Antibody Fv designs against an ECF sigma-24 subunit

The starting design is an antibody Fv that sits across several helices and an acidic loop of its target, an ECF-subfamily sigma-24 subunit of RNA polymerase from Actinomycetes. All structures and binding changes here are computed predictions, not experimental observations.

Target sequence: MRVPGVEQERKEFADFYQRCRDNCLRAVLAATGDRALAEDLVAEAFARAWASWRKVSRHPAPAAWVVRTALNVRVSWWRRRRREIALDGHDLPRLDDDVRDVDQAMLAAIRRLPKRQREVIVLRVWLDLDTNTVADELGISPRTVAVHLSRATAALRAQFVPVTS

Starting design: VH: QVQLVESGPEMRKPGESLKISCKTSGYNFRSYYIAWVRQLPGKGLQWMGIINHDGSDIRYHPSVQGHVTMSTDSSLTTAYLQWSSLKASDTGIYYCARRYGVGAFGMGFDSWGQGTLVTVSS VL: DIQLTQSPDSLAVSLGERATINCKSSQSLLYSDTKLDNLAWYQHKSGQPPKLLFFWAFFRRSGVSDRFSGSGSGTDFTLTIDNLQAEDVALYYCQHVGRYTSNFGQGTKLEIK

Backbone model:
Amino acid sequence: MRVPGVEQERKEFADFYQRCRDNCLRAVLAATGDRALAEDLVAEAFARAWASWRKVSRHPAPAAWVVRTALNVRVSWWRRRRREIALDGHDLPRLDDDVRDVDQAMLAAIRRLPKRQREVIVLRVWLDLDTNTVADELGISPRTVAVHLSRATAALRAQFVPVTS
Amino acid sequence: QVQLVESGPEMRKPGESLKISCKTSGYNFRSYYIAWVRQLPGKGLQWMGIINHDGSDIRYHPSVQGHVTMSTDSSLTTAYLQWSSLKASDTGIYYCARRYGVGAFGMGFDSWGQGTLVTVSS
Amino acid sequence: DIQLTQSPDSLAVSLGERATINCKSSQSLLYSDTKLDNLAWYQHKSGQPPKLLFFWAFFRRSGVSDRFSGSGSGTDFTLTIDNLQAEDVALYYCQHVGRYTSNFGQGTKLEIK
Repeated sequence: MRVPGVEQERKEFADFYQRCRDNCLRAVLAATGDRALAEDLVAEAFARAWASWRKVSRHPAPAAWVVRTALNVRVSWWRRRRREIALDGHDLPRLDDDVRDVDQAMLAAIRRLPKRQREVIVLRVWLDLDTNTVADELGISPRTVAVHLSRATAALRAQFVPVTS
Repeated sequence: QVQLVESGPEMRKPGESLKISCKTSGYNFRSYYIAWVRQLPGKGLQWMGIINHDGSDIRYHPSVQGHVTMSTDSSLTTAYLQWSSLKASDTGIYYCARRYGVGAFGMGFDSWGQGTLVTVSS
Repeated sequence: DIQLTQSPDSLAVSLGERATINCKSSQSLLYSDTKLDNLAWYQHKSGQPPKLLFFWAFFRRSGVSDRFSGSGSGTDFTLTIDNLQAEDVALYYCQHVGRYTSNFGQGTKLEIK
């Protein structure tokens, strides 16, 4: 069995990043509601994906791994990141600004959802993962995913139904 | 700020070639498909096709397939629509638009160019 | 393929009243697992590009007046404009937004009576 070289792995990762980075950022932004935080969390998650690329590249849904990793980054990382920003001032790496045009009404509506409903709809809608893949990533049953998704969509729809009297 | 700026109005005779452009700015060109939509005289909006940022994924509406060519230049963040041989029936307004999202959950065309008037007559 | 038929082709409504525009799809636009419909609504004013008003049939885009509402699911969809204002005079289109194909309805012209 042949093991790919480091240069091939770099090419594979670069292709993965280019294909998935913006959707991962939209998903994390939808789940967190904080643009600067979402950019930092996604950058960290992709760095971790590169560090574990052999494992991540074999994952059934690598983009879901990135989003879940971003959402699981802890307060201690955030504190370190804030110190690094203060030391450097304005030269910190930044992700592309292409997600600044995400619909603000949609972000607000998703933020009002319970946590599990937000996670399910973000993974299904932004990452286009089927119910079974979402279930595996979140550690819940496919039936539970379907319930959360149906409730999330109903709650979104209810926010825009005109009042009849 | 997302902008799509189209090339200016064109006048041509039947049989002539034409290439119009759609220059984008304010977003990551690699992240969105570009659609072309036309409005012929007395008609509504007609979807013509979509193309991704490097031209590797293209779909045409059957009514224009073989008649027009869509292309992109990623380094210029520009999409193009071209004819090798215009017909008088091509007279109309041509819009480029950014298609939001990929996959099953498209959210429409969220940003549009101002339109390019193409007039084809003898 | 999927065809969208709007009704009426044109309507005139008095200022301050309600305008109702219908869109019927030849096939269901509903995704069974998400319960979202792949339908968008646009406003197209003379001399301007089309403006996206709604996606998923019901979801009003940021910056669109809450006088506008979208409803329906499956094959039958409605755009409603309450308290009609002069600036609402336009052509209105529904659109099926598939993975590749993105056909429009024929359009509905809205005028002030």

Binder residues are marked HC (heavy chain) or LC (light chain), and unmarked numbered residues are the target's. Numbering runs sequentially along each chain, not by an antibody scheme.

CDR-H1 lies against Asp22, Arg26 and the loop from Asp96 to Asp101, while CDR-H3 reaches Met106, Arg124 and Val125. CDR-L1 and CDR-L2 cover the helix from Leu149 to Phe160. Salt bridges join HC Arg98 to Asp101, LC Asp33 to Arg124, LC Asp37 to Arg157 and LC Arg99 to Asp128. This design is the first running best, and each mutant is built on and compared with the running best of the moment.

Mutant 1 has histidine in place of HC Tyr100 (CDR-H3), valine in place of LC Asp33 (CDR-L1) and aspartate in place of LC Arg60 (CDR-L2). The tyrosine grazes Arg26 and Trp126, the aspartate pairs with Arg124, and the arginine rests on Phe160. Predicted affinity decreases sharply, and no reliable pose emerges. Valine cannot form the salt bridge, which may be part of the cost.

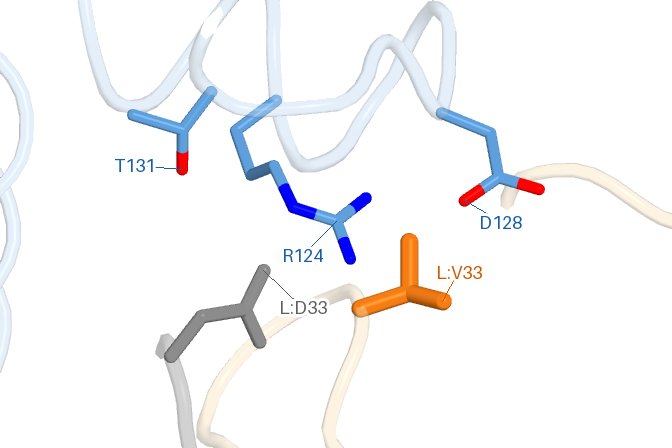
Valine in place of LC Asp33, overlaid on the earlier pose near Arg124, Asp128 and Thr131, with the old side chain gray, the new one orange and target residues blue. Dashes in these pictures mark polar contacts in a single prediction; only those that persist from model to model count as bonds in the text.

Mutant 2 puts aspartate in place of HC Asn28, tyrosine in place of HC Arg30 (both CDR-H1) and glycine in place of HC Tyr100. The asparagine hydrogen-bonds to Asp22 and lies against Asp96 and Asp98; the other two make only glancing contact. The mutant comes out far behind in the prediction, with its placement uncertain. Adding an acid and removing a base beside so many target aspartates plausibly causes repulsion.

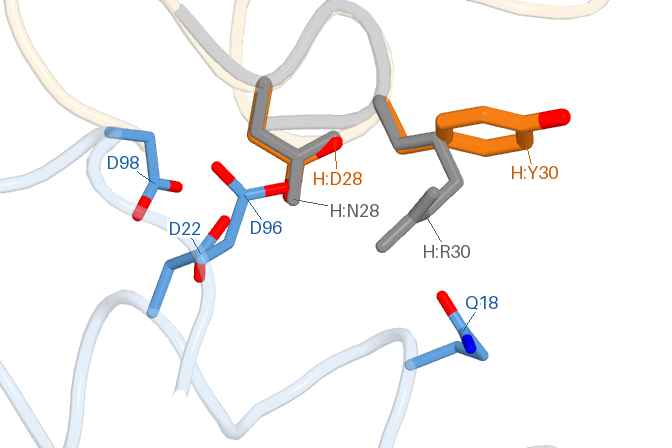
Aspartate in place of HC Asn28 and tyrosine in place of HC Arg30, overlaid on the earlier pose near Gln18, Asp22, Asp96 and Asp98.

Mutant 3 carries proline in place of HC Val102, tryptophan in place of HC Phe105 (both CDR-H3) and glutamine in place of LC Arg61 (CDR-L2). The phenylalanine covers Arg124 and Val125, while the valine brushes Asn23 and the arginine Asp103. It is predicted to bind much more weakly. Without a dependable pose the cause is unclear, though proline and a larger ring could distort CDR-H3.

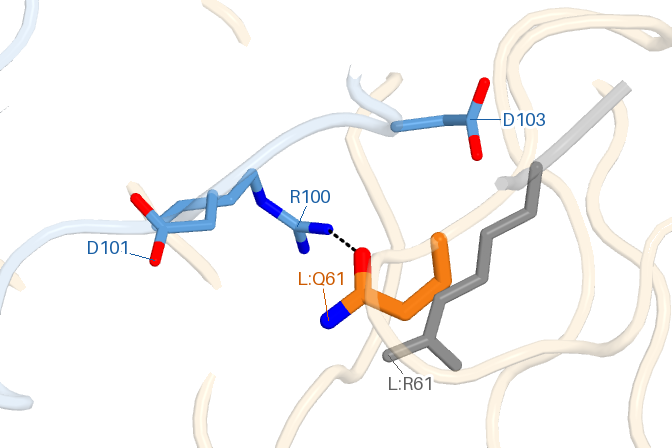
Glutamine in place of LC Arg61, with Arg100, Asp101 and Asp103.

Mutant 4 has arginine in place of HC Ser31 (CDR-H1), tyrosine in place of HC Phe105 and serine in place of LC Thr34 (CDR-L1). The original serine hydrogen-bonds to Asp22, the ring lies on Arg124 and Val125, and the threonine touches Arg124, Leu149 and Thr153. Predicted affinity decreases, and the pose is uncertain. Arginine's charge should suit Asp22, but it may be too long for the space serine occupies.

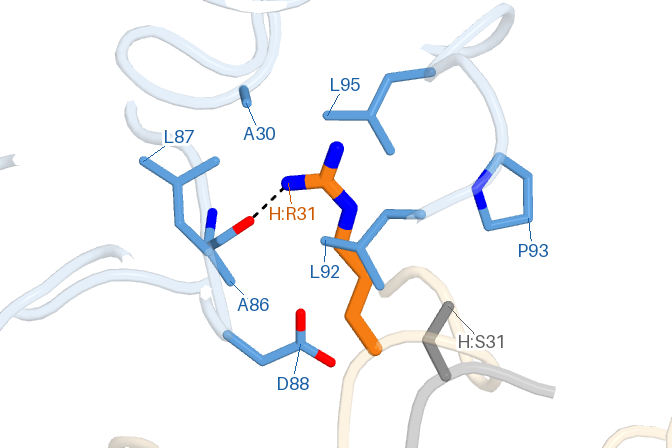
Arginine in place of HC Ser31, with Ala30, Leu87, Asp88 and Leu92.

Mutant 5 puts isoleucine in place of both LC Lys35 (CDR-L1) and LC Phe59 (CDR-L2), and glutamate in place of LC Arg61. The lysine lies on Thr153, the phenylalanine nestles among Ala105, Met106, Ala109 and Phe160, and the arginine skims Asp103. In the prediction it comes out far behind, without a settled pose. Isoleucine may underfill the phenylalanine's hydrophobic site, and glutamate brings negative charge toward the acidic loop.

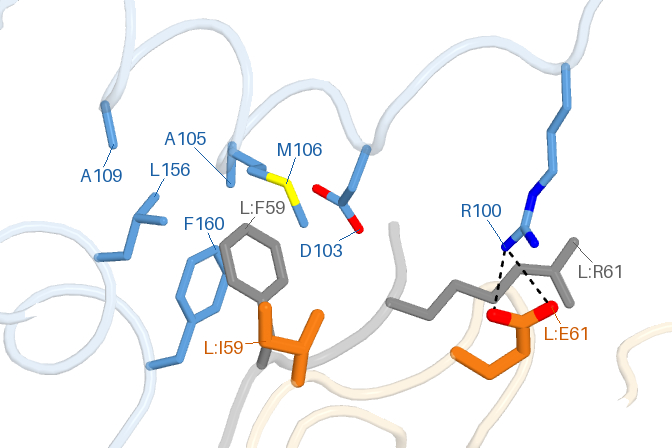
Isoleucine in place of LC Phe59 and glutamate in place of LC Arg61, with Asp103, Met106, Ala109 and Phe160.

Mutant 6 has arginine in place of HC Asn28, serine in place of HC Phe105 and lysine in place of LC Thr34. The asparagine bonds to Asp22, and the other two both touch Arg124. The mutant is predicted to bind more weakly and cannot be placed with confidence. Lysine beside Arg124 could be unfavorable, although no replacement is tested alone.

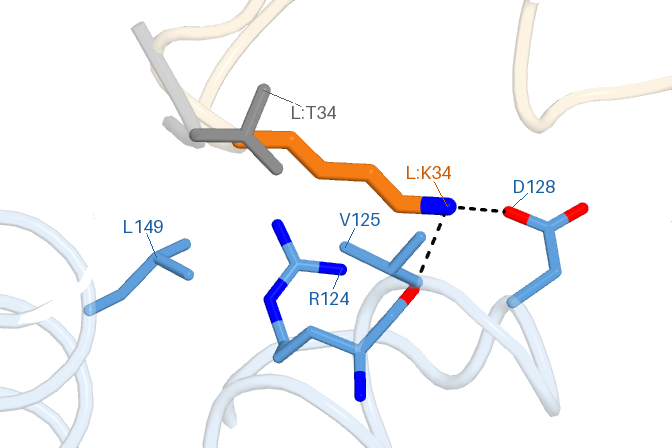
Lysine in place of LC Thr34, with Arg124, Val125, Asp128 and Leu149.

Mutant 7 carries leucine in place of HC Tyr100, phenylalanine in place of LC Lys35 and threonine in place of LC Ser62 (CDR-L2). The tyrosine makes only glancing contacts, the lysine meets Thr153 and Arg157, and the serine's backbone bonds to Asp103. Predicted affinity increases, making this the running best. Leucine settles against Arg26, and phenylalanine spreads over Ala146, Leu149, Ser150 and Thr153. Threonine keeps the backbone bond and adds hydrogen bonds to Asp103 and the backbone of Gln104 and Ala105. Broader packing and the extra bonds probably outweigh the loss of a bond from LC Thr34 to Thr153.

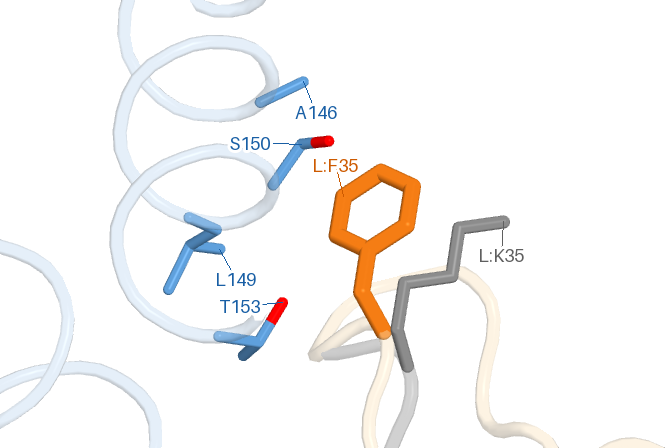
Phenylalanine in place of LC Lys35, with Ala146, Leu149, Ser150 and Thr153.

Mutant 8 puts isoleucine in place of HC Gly103 (CDR-H3), leucine in place of LC Phe55 (framework) and isoleucine in place of LC Thr62. The glycine lies near Val125, Trp126 and Asp128, the phenylalanine now only grazes Met106, and the threonine bonds along Asp103 to Ala105. It comes out well behind in the prediction, with no trustworthy pose. Isoleucine lacks threonine's hydroxyl, and added bulk at the glycine may crowd CDR-H3.

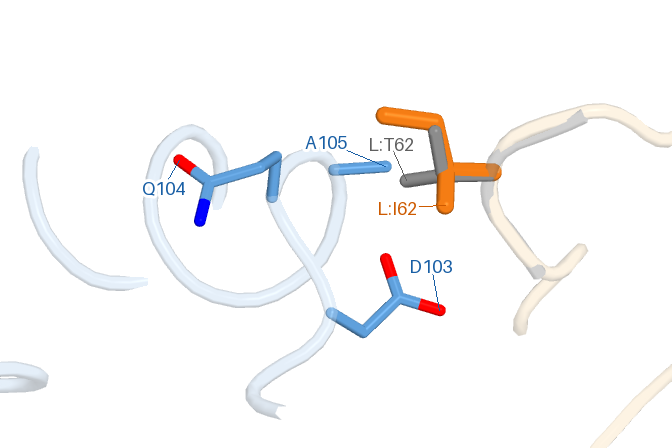
Isoleucine in place of LC Thr62, with Asp103, Gln104 and Ala105.

Mutant 9 has serine in place of LC Asp33, leucine in place of LC Phe58 (CDR-L2) and tyrosine in place of LC Phe59. The aspartate pairs with Arg124, the first ring covers Leu156, Arg157 and Phe160, and the second meets Ala105, Met106 and Phe160. Predicted affinity decreases steeply, and the pose is unresolved. Likely costs are a lost charge pair, less packing on the helix and a hydroxyl in nonpolar surroundings.

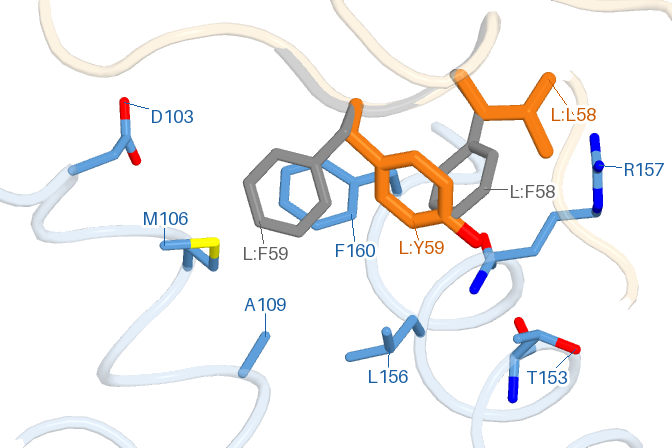
Leucine in place of LC Phe58 and tyrosine in place of LC Phe59, overlaid on the earlier pose near Met106, Leu156, Arg157 and Phe160.

Mutant 10 carries glutamine in place of HC Ser31, methionine in place of LC Arg60 and tyrosine in place of LC Arg99 (CDR-L3). These contact Asp22, Phe160 and Asp128, respectively, the last through a salt bridge. Binding is predicted to be far weaker, and no convincing pose results. Losing two positive charges against a target with so many aspartates nearby may contribute.

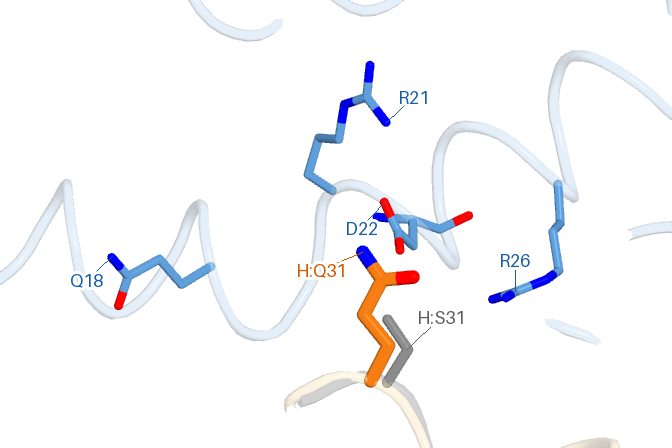
Glutamine in place of HC Ser31, overlaid on the earlier pose near Gln18, Arg21, Asp22 and Arg26.

Mutant 11 puts glutamine in place of HC Tyr32 (CDR-H1), tyrosine in place of LC Asp37 (CDR-L1) and phenylalanine in place of LC Trp56 (CDR-L2). The original residues hydrogen-bond to Asp101, pair with Arg157 and lie on Met106, respectively. The mutant comes out behind in the prediction. Glutamine only skims Arg26 and the new tyrosine Arg157, while phenylalanine rests on Val125. CDR-L1 gains hydrogen bonds, apparently too little to offset these losses and CDR-H3's lost contacts with Asn23, Met106 and Val125.

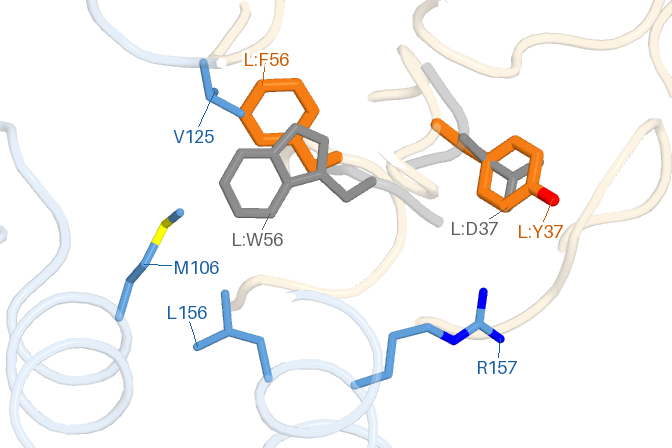
Tyrosine in place of LC Asp37 and phenylalanine in place of LC Trp56, with Met106, Val125, Leu156 and Arg157.

Mutant 12 has glutamate in place of HC Arg30, leucine in place of LC Phe58 and lysine in place of LC Arg60. The heavy-chain arginine leans on Gln18, the ring on Leu156, Arg157 and Phe160, and the light-chain arginine on Phe160. Predicted affinity decreases greatly, and the placement is unreliable. Leucine again offers less surface than a ring, and glutamate may be repelled by the acidic surface near Gln18.

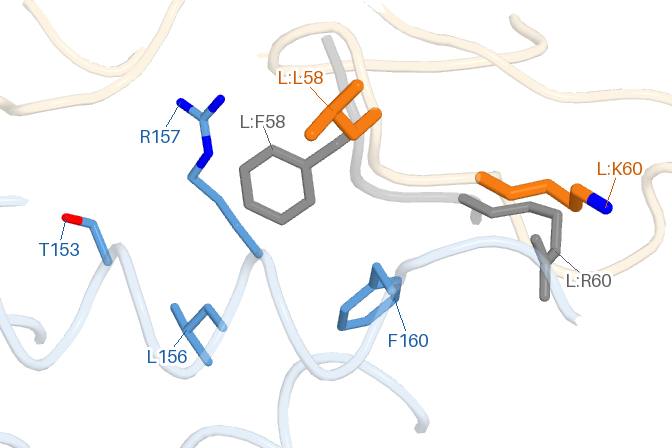
Leucine in place of LC Phe58 and lysine in place of LC Arg60, with Leu156, Arg157 and Phe160.

Mutant 13 carries asparagine in place of HC Ser31, phenylalanine in place of LC Trp56 and valine in place of LC Phe58. The serine bonds to Asp22, the tryptophan touches Met106, and the phenylalanine spans Leu156, Arg157 and Phe160. It is predicted to bind more weakly. Asparagine touches Asp22 without the hydrogen bond, the new phenylalanine has no lasting contact, and valine reaches only Arg157. The smaller CDR-L2 side chains seem to leave hydrophobic surface uncovered.

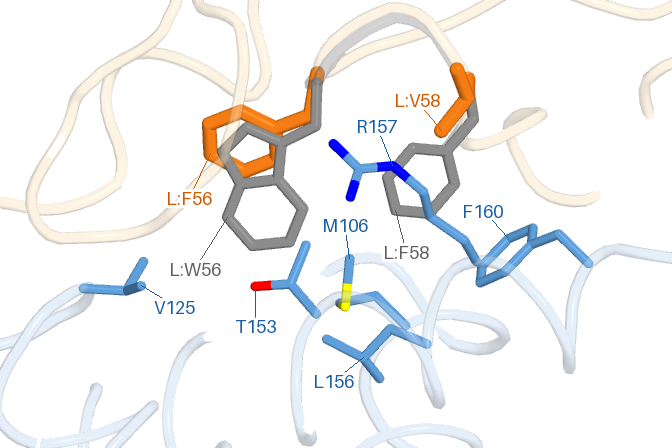
Phenylalanine in place of LC Trp56 and valine in place of LC Phe58, with Met106, Val125, Arg157 and Phe160.

Mutant 14 puts arginine in place of HC Gly26 (CDR-H1), aspartate in place of HC Tyr32 and tryptophan in place of LC Phe58. The glycine has no persistent contact, the tyrosine bonds to Asp101, and the ring covers Leu156, Arg157 and Phe160. This mutant comes out ahead in the prediction and becomes the running best. The new arginine stays free, aspartate forms a salt bridge with the target's Arg26, and tryptophan keeps the ring's contacts while adding Val161. The charge pair and wider ring may both help, even though LC Asp37 loses its bridge to Arg157 and LC Arg60 leaves Phe160.

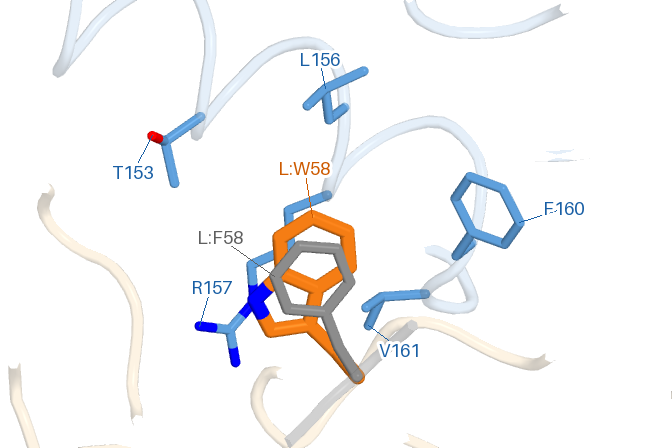
Tryptophan in place of LC Phe58, with Leu156, Arg157, Phe160 and Val161.

Mutant 15 has isoleucine in place of HC Gly103, tryptophan in place of LC Phe59 and histidine in place of LC Thr62. The glycine lightly meets Val125, Trp126 and Asp128, the phenylalanine sits among Ala105, Met106 and Phe160, and the threonine bonds along Asp103 to Ala105. Predicted affinity decreases by a wide margin. Isoleucine presses on Asn23 and Trp126 to Asp128, tryptophan meets Met106, Ile110, Trp126 and Leu156, and histidine only rests on Asp101. Threonine's bonds vanish, as do those from HC Asn28 and HC Ser31 to Asp22, suggesting that the bulk gains packing at the expense of polar fit.

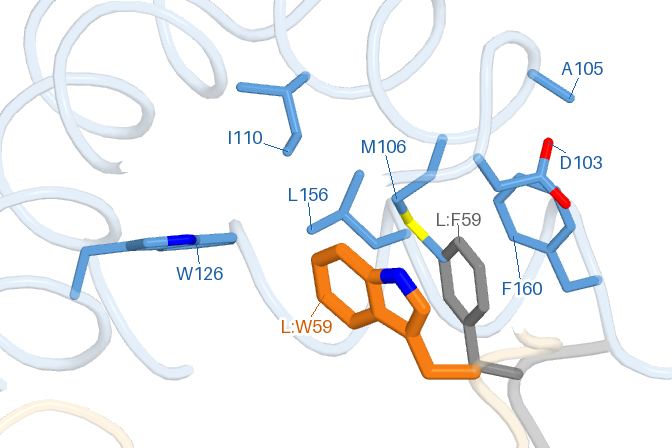
Tryptophan in place of LC Phe59, with Met106, Ile110, Trp126 and Leu156.

Mutant 16 carries tyrosine in place of HC Asp32, glycine in place of HC Phe105 and lysine in place of HC Met107 (CDR-H3). The aspartate pairs with Arg26, the phenylalanine by now has no stable contact, and the methionine lies on Met106 and Trp126. It is predicted to bind much more tightly and takes over as the running best. The pose shifts: the restored tyrosine stacks against and hydrogen-bonds to both Asp22 and Arg26, while lysine touches Trp126 and forms a salt bridge with Asp101. HC Val2, HC Arg26 and HC Tyr27 reach Asp96 or Asp97, although HC Asn28 and HC Ser31 lose their bonds to Asp22. Removing an idle ring and adding a positive charge may let the binder engage the acidic loop more closely.

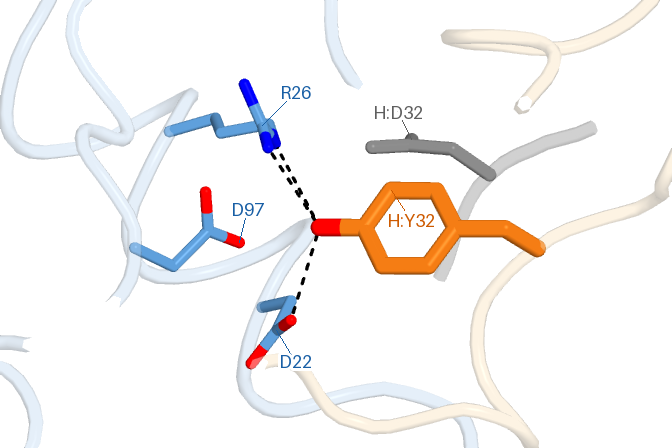
Tyrosine in place of HC Asp32, with the target's Asp22, Arg26 and Asp97.

Mutant 17 puts aspartate in place of HC Ser31, phenylalanine in place of HC Gly103 and valine in place of LC Arg61. The serine bonds to the backbone of Gln18 and touches Asp22, the glycine skims Asp128, and the arginine now pairs with Asp101. The prediction has it far behind. Aspartate sits close to the like-charged Asp22, valine only grazes the acidic loop, and heavy-chain contacts with Asp96 and Asp97 disappear. Phenylalanine gains contact with Asp128, but repulsion and the lost salt bridge probably dominate.

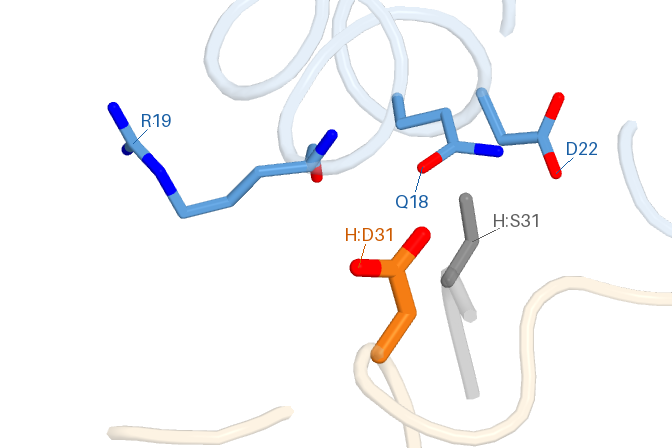
Aspartate in place of HC Ser31, with Gln18, Arg19 and Asp22.

The best design overall is mutant 16, predicted to bind far more tightly than the start, with a confidently modelled interface. It differs from the start by HC Arg26, HC Leu100, HC Gly105, HC Lys107, LC Phe35, LC Trp58 and LC Thr62.

Final design: VH: QVQLVESGPEMRKPGESLKISCKTSRYNFRSYYIAWVRQLPGKGLQWMGIINHDGSDIRYHPSVQGHVTMSTDSSLTTAYLQWSSLKASDTGIYYCARRLGVGAGGKGFDSWGQGTLVTVSS VL: DIQLTQSPDSLAVSLGERATINCKSSQSLLYSDTFLDNLAWYQHKSGQPPKLLFFWAWFRRTGVSDRFSGSGSGTDFTLTIDNLQAEDVALYYCQHVGRYTSNFGQGTKLEIK

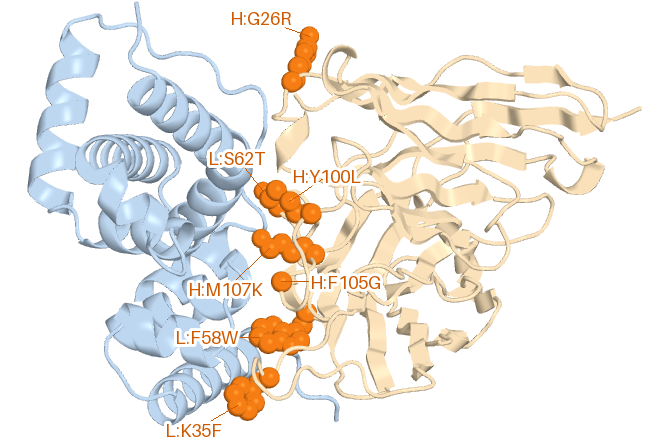
The final complex, with the target pale blue, the binder pale orange and side chains that differ from the start as orange spheres.

Because replacements always come in groups, the lessons for single positions are inferences. The predictions favor positive side chains facing the target's aspartates: HC Arg30 at Asp15, HC Arg98 at Asp97, HC Lys107 and LC Arg61 at Asp101, and LC Arg60 at Asp103. They favor an acid, LC Asp33, opposite Arg124, and small, polar HC Ser31 beside HC Tyr32, which bridges Asp22 and Arg26.

The nonpolar surface favors aromatic rings: LC Phe35 over Leu149 to Thr153, LC Trp56 on Val125 and Trp126, LC Trp58 across Leu156 to Val161, and LC Phe59 at Met106. The predictions disfavor designs that add acids near Asp22 or the acidic loop, shrink LC Trp56 or the ring at LC position 58, replace LC Phe59, or add bulk at HC Ser31, HC Gly103 or LC Thr62.